# Reshaping a nanobody against an iron-sulfur cluster assembly protein

The surface this nanobody covers on its target, an iron-sulfur cluster assembly protein, is built around a few beta strands, with loops and helices at the rim. It offers exposed backbone, hydrophobic side chains and a scattering of charges.

Target sequence: MLRLTRRQQFGYHKNVIDHYEQPRNVGSLEKDDPNVGTGLVGAPACGDVMKLQIKVDELSGRITDVKFKTFGCGSAIASSSLATELIKGQRLDDAVKIKNTDIARELSLPPVKLHCSMLAEDAIRTAVEDYRRKKATSCCQPDTINK

Starting nanobody: QVQLQESGGGLVQPGSSLRLSCAASGFDFDDYPMHWVRQAPGKGPEWVSIILEDDDLTNYATSVKGRFSISRDNPSKTLYLQMNSLRPEDSAVYYCARLDDDSGVFSKDHVDFAYRGQGTQVTVSS

The predicted pose of the binder on its target:
């Protein structure tokens, strides 16, 4: 369980503290499931990484399950956690419209921390692209989509 | 207990290639994402690459993307880093690394790479 000290908490918006200490949708999905899209992204300058997995209902086109794992700072963890809540239940087309600025606004991130929310936006896009590539090549070997 | 042993470093010219190896023992290697990190003299540690435990998904620092390739062989408990088109700025001690816990969320404010080997020196010099 992640815990911020009392002093650390004074500098964070309450939504950051909530998502940092109680991250939502932590875990993994079966990557070989044809209805699971996987996005692995990183922020090279700071070493933050996130793996985001979405399960999509083929009939409705909606995201029915979301799991993530991450290594990052407090703002990146909170951004990733919030992002999973925002896309759960959404159609793929709506999920890719979510921007880092929407995440940053919800968490009230200061300007120097805006880059922390970009990892979550990139993860969503990458996971959706992975799912779509799987569906576009379901009759063929998908050996050009490994990243 | 947990042991990681890096090898394959050396002194090479710019533009050369090297392949680093990391032999792992004392834990269930197949169950963990693995990392490469490097540290140049007088600089802090720099994350280089990650590979997931069982799906070949990889990511790289921007400084090495397109030149380096991480891979793993789970049967032999071995992690690799293929380094192509080496530059003087790639000179560093390279460590393979594993995180301490598998909880799924790690704060870099309070968590470091708890397990890494002795390192292998890579020197790229003209």
């Amino acid at each position: 369980m992640l815990r911020l000290t009392r002093r650390q908490q004074f500098g964070y918006h309450k939504n950051v503290i909530d998502h940092y200490e109680q991250p939502r949708n932590v875990g993994s999905l079966e990557k070989d499931d044809p209805n699971v899209g996987t996005g692995l992204v990183g922020a090279p300058a700071c070493g933050d990484v996130m793996k985001l997995q979405i399960k999509v209902d083929e009939l409705s086109g909606r995201i029915t399950d979301v799991k993530f794992k991450t290594f990052g700072c407090g703002s990146a963890i909170a951004s990733s956690s919030l992002a999973t809540e925002l896309i759960k239940g959404q159609r793929l087309d709506d999920a890719v419209k979510i921007k880092n600025t929407d995440i940053a606004r919800e968490l009230s991130l200061p300007p120097v921390k805006l880059h922390c929310s970009m990892l979550a936006e990139d993860a969503i896009r990458t996971a959706v692209e992975d799912y779509r590539r799987k569906k576009a090549t379901s009759c063929c070997q998908p050996d050009t989509i490994n990243k | 207990q947990v042991q990681l042993q890096e090898s394959g470093g050396g002194l090479v010219q710019p533009g050369s290639s090297l392949r680093l190896s990391c032999a792992a023992s004392g834990f269930d290697f197949d169950d963990y994402p693995m990392h490469w990190v490097r540290q140049a003299p007088g600089k802090g540690p720099e994350w280089v690459s990650i590979i997931l435990e069982d799906d070949d998904l990889t990511n790289y620092a921007t400084s090495v993307k397109g030149r380096f390739s991480i891979s793993r062989d789970n049967p032999s408990k071995t992690l690799y880093l293929q380094m192509n088109s080496l530059r003087p700025e790639d000179s560093a001690v390279y460590y393979c690394a594993r995180l301490d816990d598998d909880s799924g969320v790690f704060s870099k404010d309070h968590v470091d790479f708890a397990y890494r080997g002795q390192g292998t020196q890579v020197t790229v010099s003209s």

All structures and outcomes here are predicted by a model, and none is measured. Residues are numbered sequentially along each chain, not by an antibody scheme.

At the start, the binder's CDR2 loop rests on target Leu40 and Val49, while its CDR3 loop runs along the target strand from Thr70 to Gly72. Each mutant is made from, and compared with, the best binder so far, called the baseline.

## CDR3 along the target strand

The first mutant is G104L. Binder Gly104 forms a backbone hydrogen bond with target Thr70. The prediction is about level, so the baseline stays. Leucine touches target Val26, but the Thr70 bond goes, as does binder Val105's contact with target Pro23. Gain and loss may cancel.

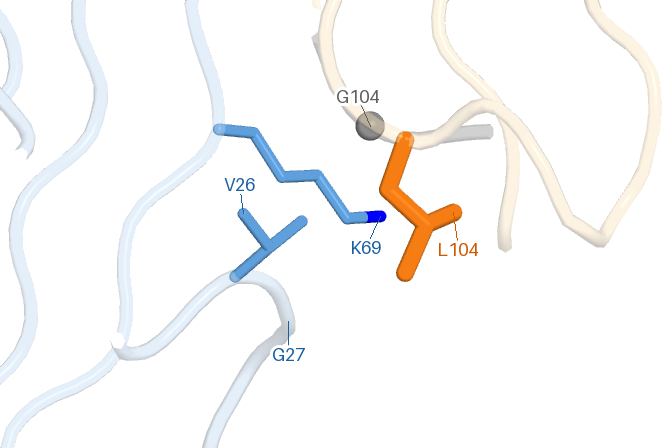
G104L beside target Val26 and Lys69, with the old residue gray, the new one orange and target residues blue. Only one of the repeated predictions is pictured each time, with dashes for its possible hydrogen bonds; the text goes by what most predictions agree on, which may be fewer bonds.

L52Y+D56Y+V105H alters binder Leu52, which lies against target Leu40; Asp56, which has no steady partner; and Val105, nestled among target Pro23, Val26, Phe68, Thr70 and Ile77. It underperforms in silico. No reliable binding position emerges. Histidine may suit that largely hydrophobic pocket poorly, though either tyrosine could contribute.

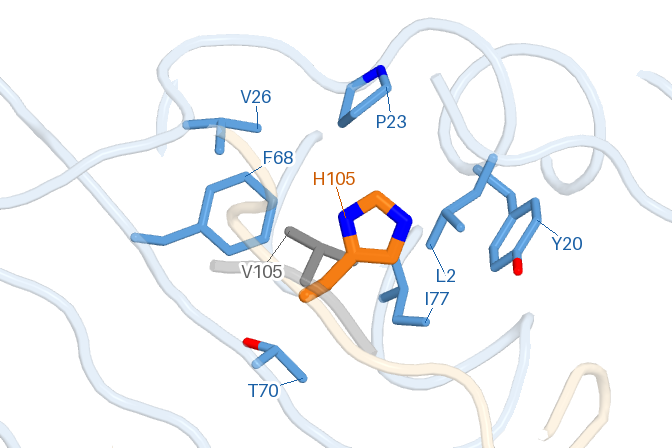
V105H among target Pro23, Val26, Phe68, Thr70 and Ile77.

In P33A+T58S+F106D, only binder Phe106 starts with steady contacts, leaning on target Phe71 and pairing with the backbone of Thr70 and Gly72. The mutant comes out far ahead in the prediction and becomes the baseline. Aspartate keeps the same contacts and the other new residues add none, so contacts do not explain the gain. Nor can this mutant assign it to one change.

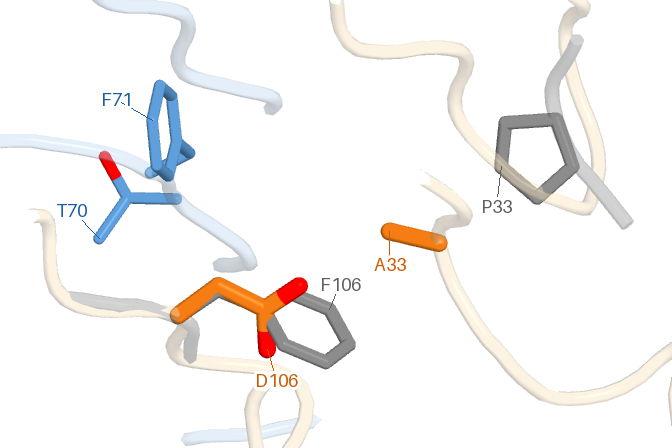
F106D and P33A with target Thr70 and Phe71.

## CDR2 on the face of the sheet

L57F replaces binder Leu57, which now covers target Leu40, Val41 and Val49. Predicted affinity is essentially unchanged, and leucine stays. The ring also reaches target Gly42, and contacts appear elsewhere with target Lys51, Pro44 and Cys73. Leucine may already cover this patch adequately.

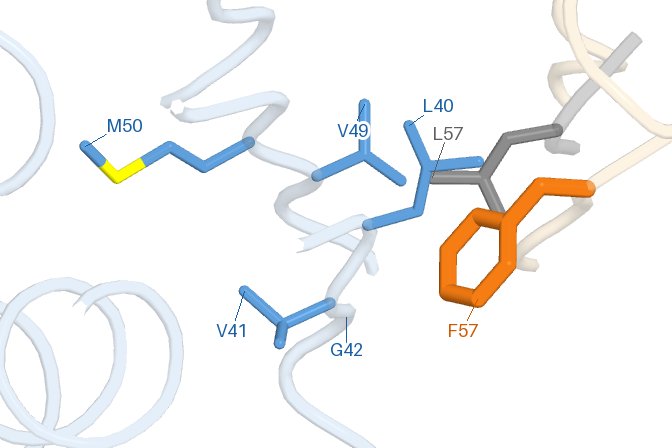
L57F over target Leu40, Val41, Gly42 and Val49.

L52M changes binder Leu52, whose partner in this baseline is target Val49. It outperforms the baseline in silico and is carried forward. Methionine keeps that contact and adds target Lys69, probably because its longer, flexible chain can lie against the lysine's hydrocarbon stem.

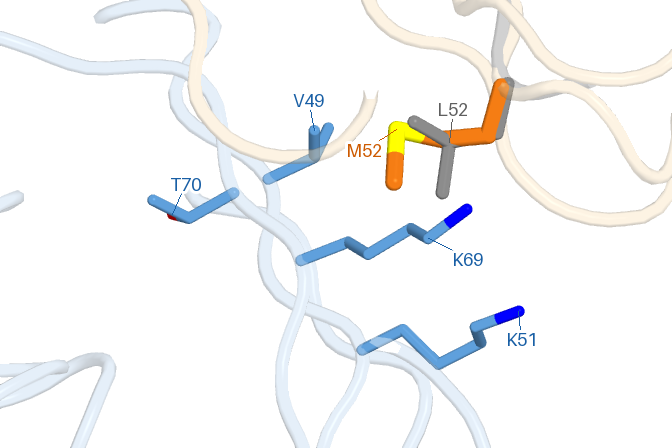
L52M near target Val49, Lys51 and Lys69.

## Around target Tyr20 and Phe71

G104R+S107A+D109K replaces binder Gly104, bonded to target Thr70; Ser107, which touches target Leu2 and hydrogen-bonds to Tyr20; and Asp109, whose backbone bonds to target Gln8. Predicted affinity is much lower. The model cannot place this binder with confidence. The lost serine hydroxyl and the added positive charge are both plausible causes.

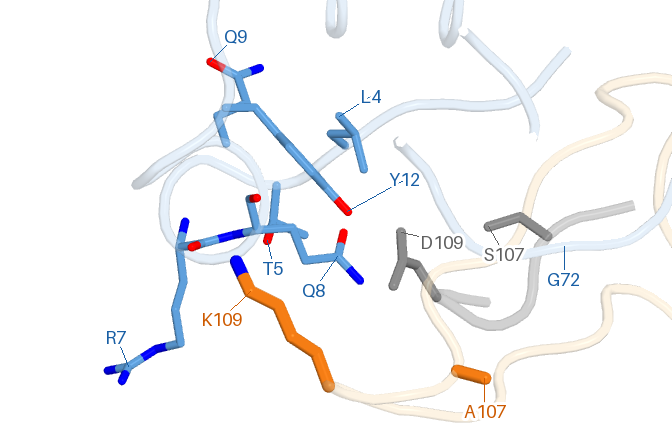
S107A and D109K laid onto the earlier design's pose, near target Gln8, Tyr12 and Gly72.

M52D+S107F+K108W removes the binder methionine on target Val49 and Lys69, the serine at target Tyr20, and Lys108. That lysine forms a salt bridge with target Asp48, lies on Phe71, and bonds to the backbone of Cys46 and Gly72. The mutant falls far behind in the prediction. The binder shifts, its Asp52 and Phe107 only graze the target, and tryptophan holds just target Gly72. Losing the lysine's polar network probably contributes.

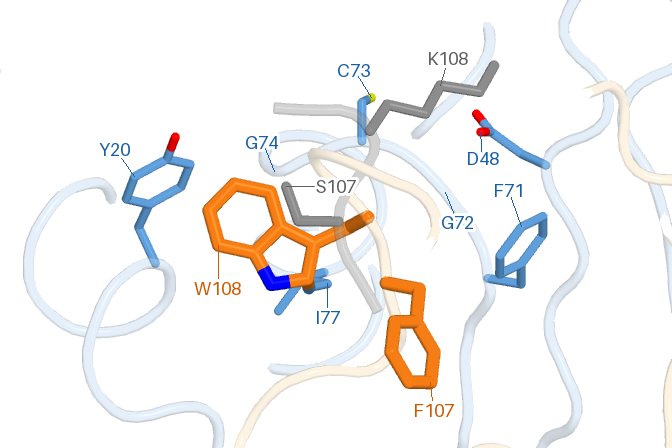
K108W and S107F with target Tyr20, Asp48, Phe71 and Gly72.

L57Q+D106F+D109S involves binder Leu57 on target Leu40 and Val49, Asp106 along target Thr70 to Gly72, and Asp109 at target Gln8. In silico it underperforms badly, with no dependable docking arrangement. Polar glutamine on a hydrophobic patch could be responsible, as could the return of phenylalanine.

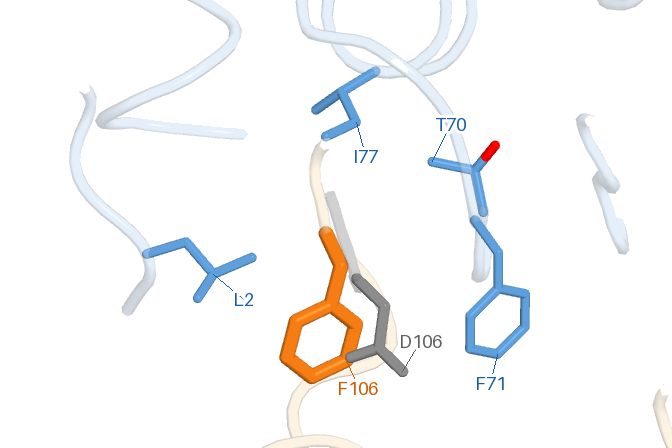
D106F near target Leu2, Thr70, Phe71 and Ile77.

S107G removes the binder side chain that meets target Leu2 and Tyr20. Predicted affinity drops sharply. Glycine only brushes its neighbours, and the Tyr20 hydrogen bond is gone. Serine likely anchors the loop, which glycine may also make floppier.

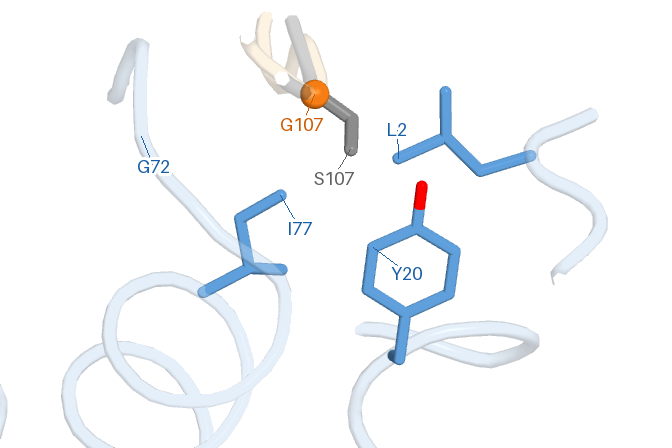
S107G beside target Leu2, Tyr20, Gly72 and Ile77.

E53D+D100S+D106Y changes binder Glu53, salt-bridged to target Lys51 and Lys69; Asp100, against target Leu2; and Asp106, on the target strand. It comes out far behind in the prediction. Tyrosine preserves the strand contacts, but Ser100 has no steady partner and the shorter Asp53 bridges only to target Lys69. Poorer charge pairing may be part of the cost.

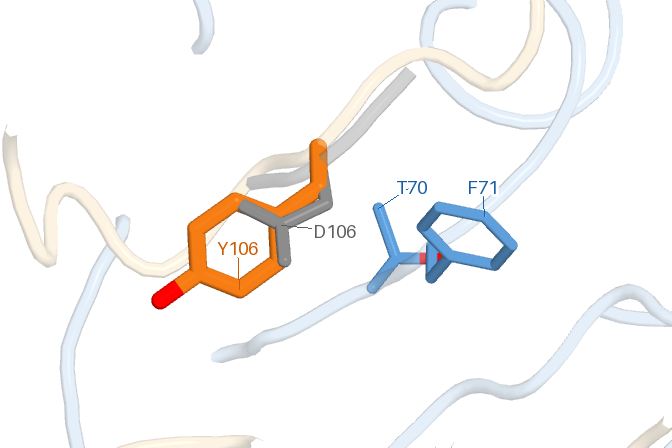
D106Y with target Thr70 and Phe71.

D106V alone replaces the binder aspartate that pairs with target Thr70 and Gly72 and touches Phe71. The mutant underperforms by a wide margin in silico. Valine retains those contacts, yet binder Met52 and Glu53 stop packing against target Lys69. Aspartate itself seems to matter, perhaps because its charge suits a surface bearing several lysines.

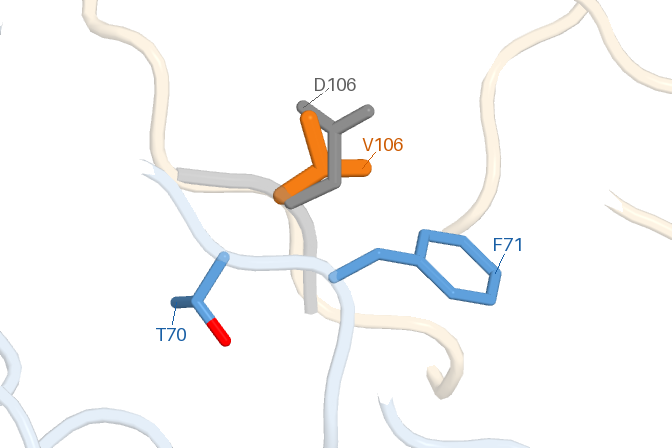
D106V next to target Thr70 and Phe71.

## Around target Val49

L57D+D100G+D109I swaps binder Leu57, on target Leu40 and Val49, along with Asp100 and Asp109, which meet target Leu2 and Gln8 respectively. Predicted affinity is far lower, and the binder's placement becomes uncertain. Burying a charge against hydrophobic side chains is usually costly, though the CDR3 changes may share the blame.

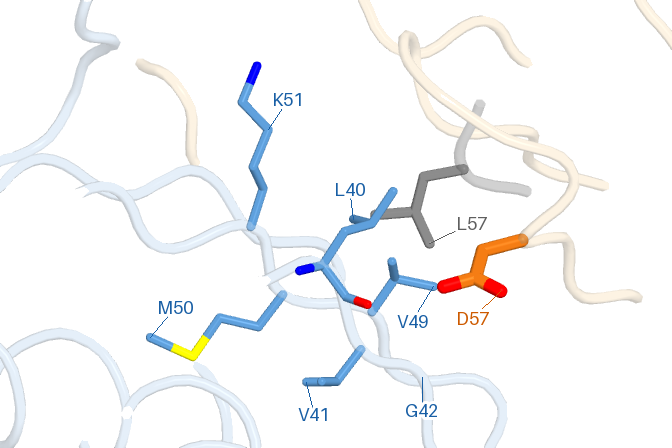
L57D near target Leu40, Val49 and Lys51.

N59L replaces binder Asn59, which hydrogen-bonds to the backbone of target Ala43, Gly47 and Asp48 and touches Val49. The prediction puts it far behind. Leucine keeps only the Val49 contact. It is similar in size but has no side-chain amide, so the missing hydrogen bonds are the likely cause.

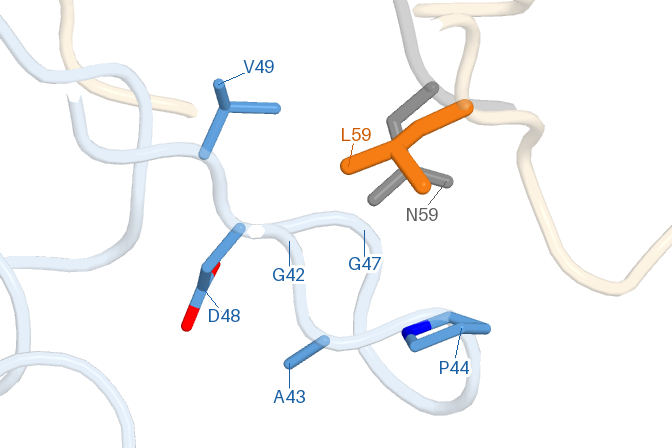
N59L with target Ala43, Gly47, Asp48 and Val49.

## The middle of CDR3

S107N puts a larger polar residue in place of the binder serine at target Leu2 and Tyr20. It underperforms in silico. Asparagine still bonds to target Tyr20, but the Leu2 contact disappears and the binder shifts. Taken with the glycine mutant, this suggests the site needs both a hydrogen bond and a compact side chain.

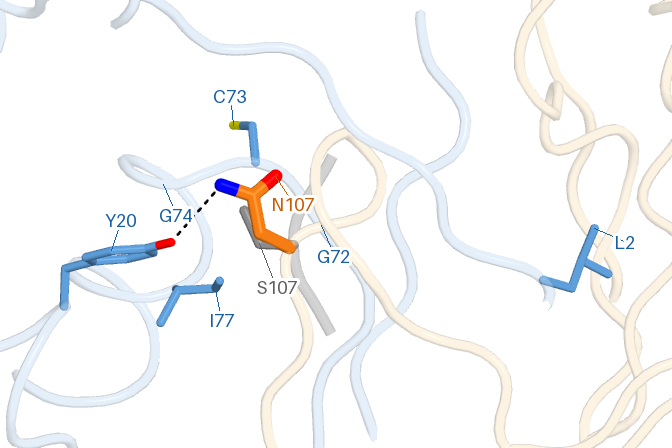
S107N beside target Leu2, Tyr20 and Gly72.

G104L+K108R+H110Q alters binder Gly104 at target Thr70, Lys108 at target Asp48 and Gly72, and His110, which bonds to target Tyr20 and the Arg3 backbone. Predicted affinity falls steeply. The binder moves, leaving leucine against target Pro23 and Val26, arginine skimming Phe71 and Gly72, and glutamine without a steady partner. The lost polar anchors probably outweigh the new packing.

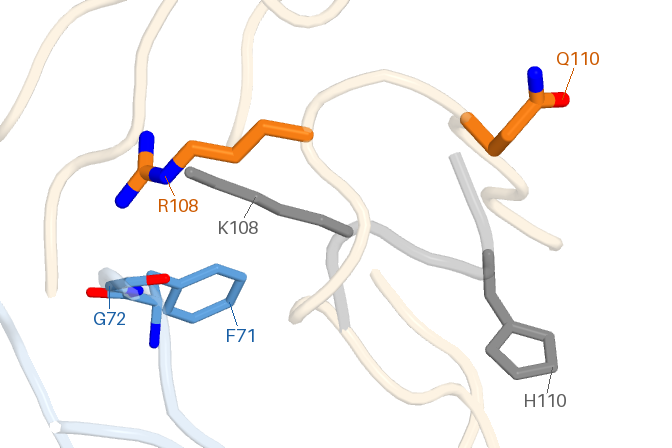
K108R and H110Q near target Phe71 and Gly72, with the old binder laid onto the new pose.

D106Y now comes alone, replacing the binder aspartate along target Thr70 to Gly72. It lands far behind in the prediction. Tyrosine keeps the strand contacts and adds target Leu2, but packing on target Lys69 is lost, along with binder Asp54's salt bridge to target Lys51. As with valine, the cost may partly arise over in CDR2.

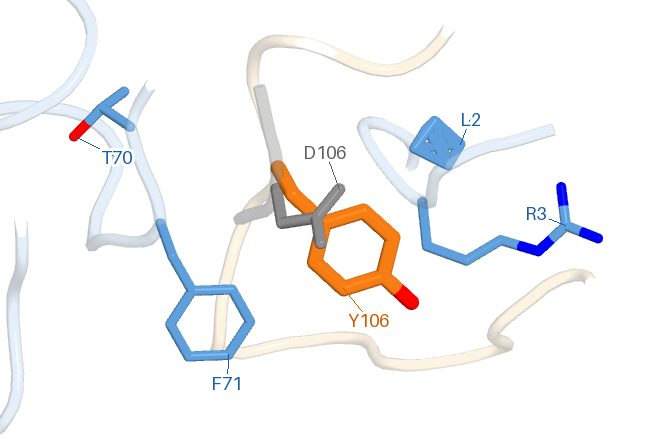
D106Y with target Leu2, Arg3, Thr70 and Phe71.

E53D+D106V+K108R changes binder Glu53, paired with target Lys51 and Lys69; Asp106, on the target strand; and Lys108, paired with target Asp48. Predicted affinity is lower. Asp53 bridges only to target Lys69, valine keeps the strand contacts, and arginine holds target Asp48 but loses the Cys46 bond. The setback is smaller than for D106V alone, which the contacts do not clearly explain.

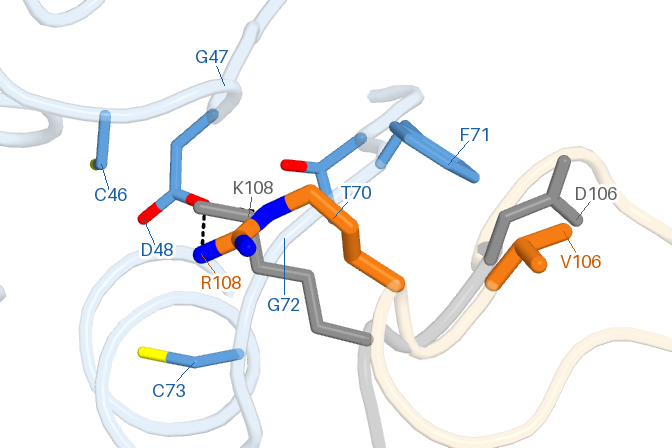
K108R and D106V near target Cys46, Asp48, Phe71 and Gly72.

D100K+D106Y+S107N replaces binder Asp100 at target Leu2, Asp106 at target Phe71, and Ser107 at target Leu2 and Tyr20. In silico it underperforms heavily. The strand and Tyr20 bonds survive, but lysine finds no steady partner and packing on target Lys69 is lost again. The result fits the separate losses from D106Y and S107N.

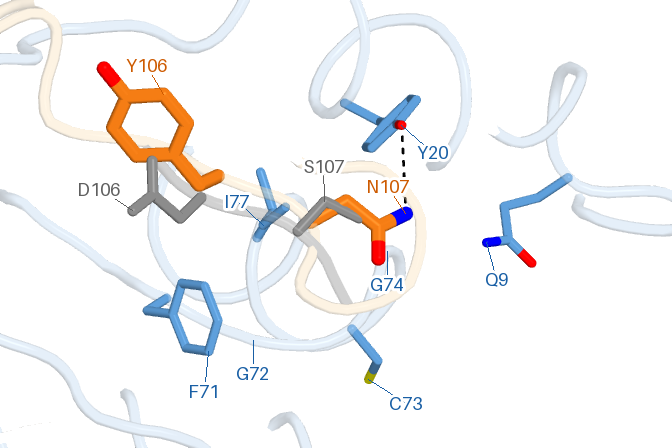
S107N and D106Y with target Tyr20, Phe71 and Gly72.

## The whole interface

The best design carries P33A+L52M+T58S+F106D. Its predicted affinity is far higher than the starting nanobody's, and its interface is modelled with confidence.

Final nanobody: QVQLQESGGGLVQPGSSLRLSCAASGFDFDDYAMHWVRQAPGKGPEWVSIIMEDDDLSNYATSVKGRFSISRDNPSKTLYLQMNSLRPEDSAVYYCARLDDDSGVDSKDHVDFAYRGQGTQVTVSS

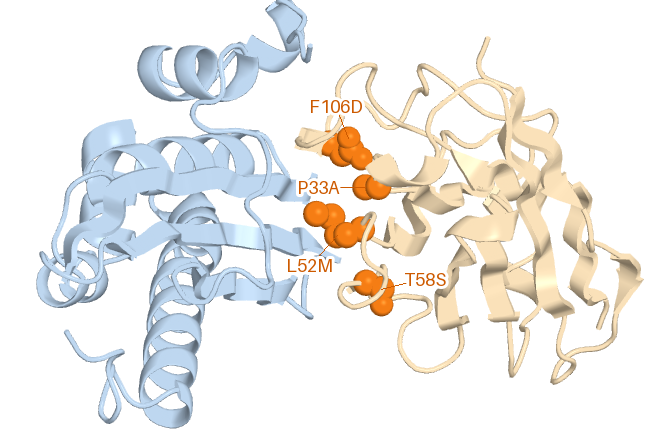
The final complex, with the target pale blue, the binder pale orange and the side chains of P33A+L52M+T58S+F106D as orange spheres.

The predictions favor a CDR3 that pairs its backbone with target Thr70 and Gly72 and seats hydrophobic Val105 in the adjacent pocket. They prefer aspartate at binder position 106 over valine or tyrosine, and small, hydrogen-bonding serine at 107 over glycine or asparagine. Binder Lys108 and His110 supply polar links to target Asp48 and Tyr20 respectively, although they, like Val105, are never changed alone.

In CDR2, the predictions favor flexible methionine at 52, hydrophobic leucine or phenylalanine at 57, and asparagine at 59 to bond with target backbone. Acidic binder residues at 53, 54 and 56 meet the target's lysines. The modelled results argue against stripping these polar anchors or adding bulk at 106 and 107. More tentatively, since the changes come in combination, they argue against polar side chains at 57 and 105.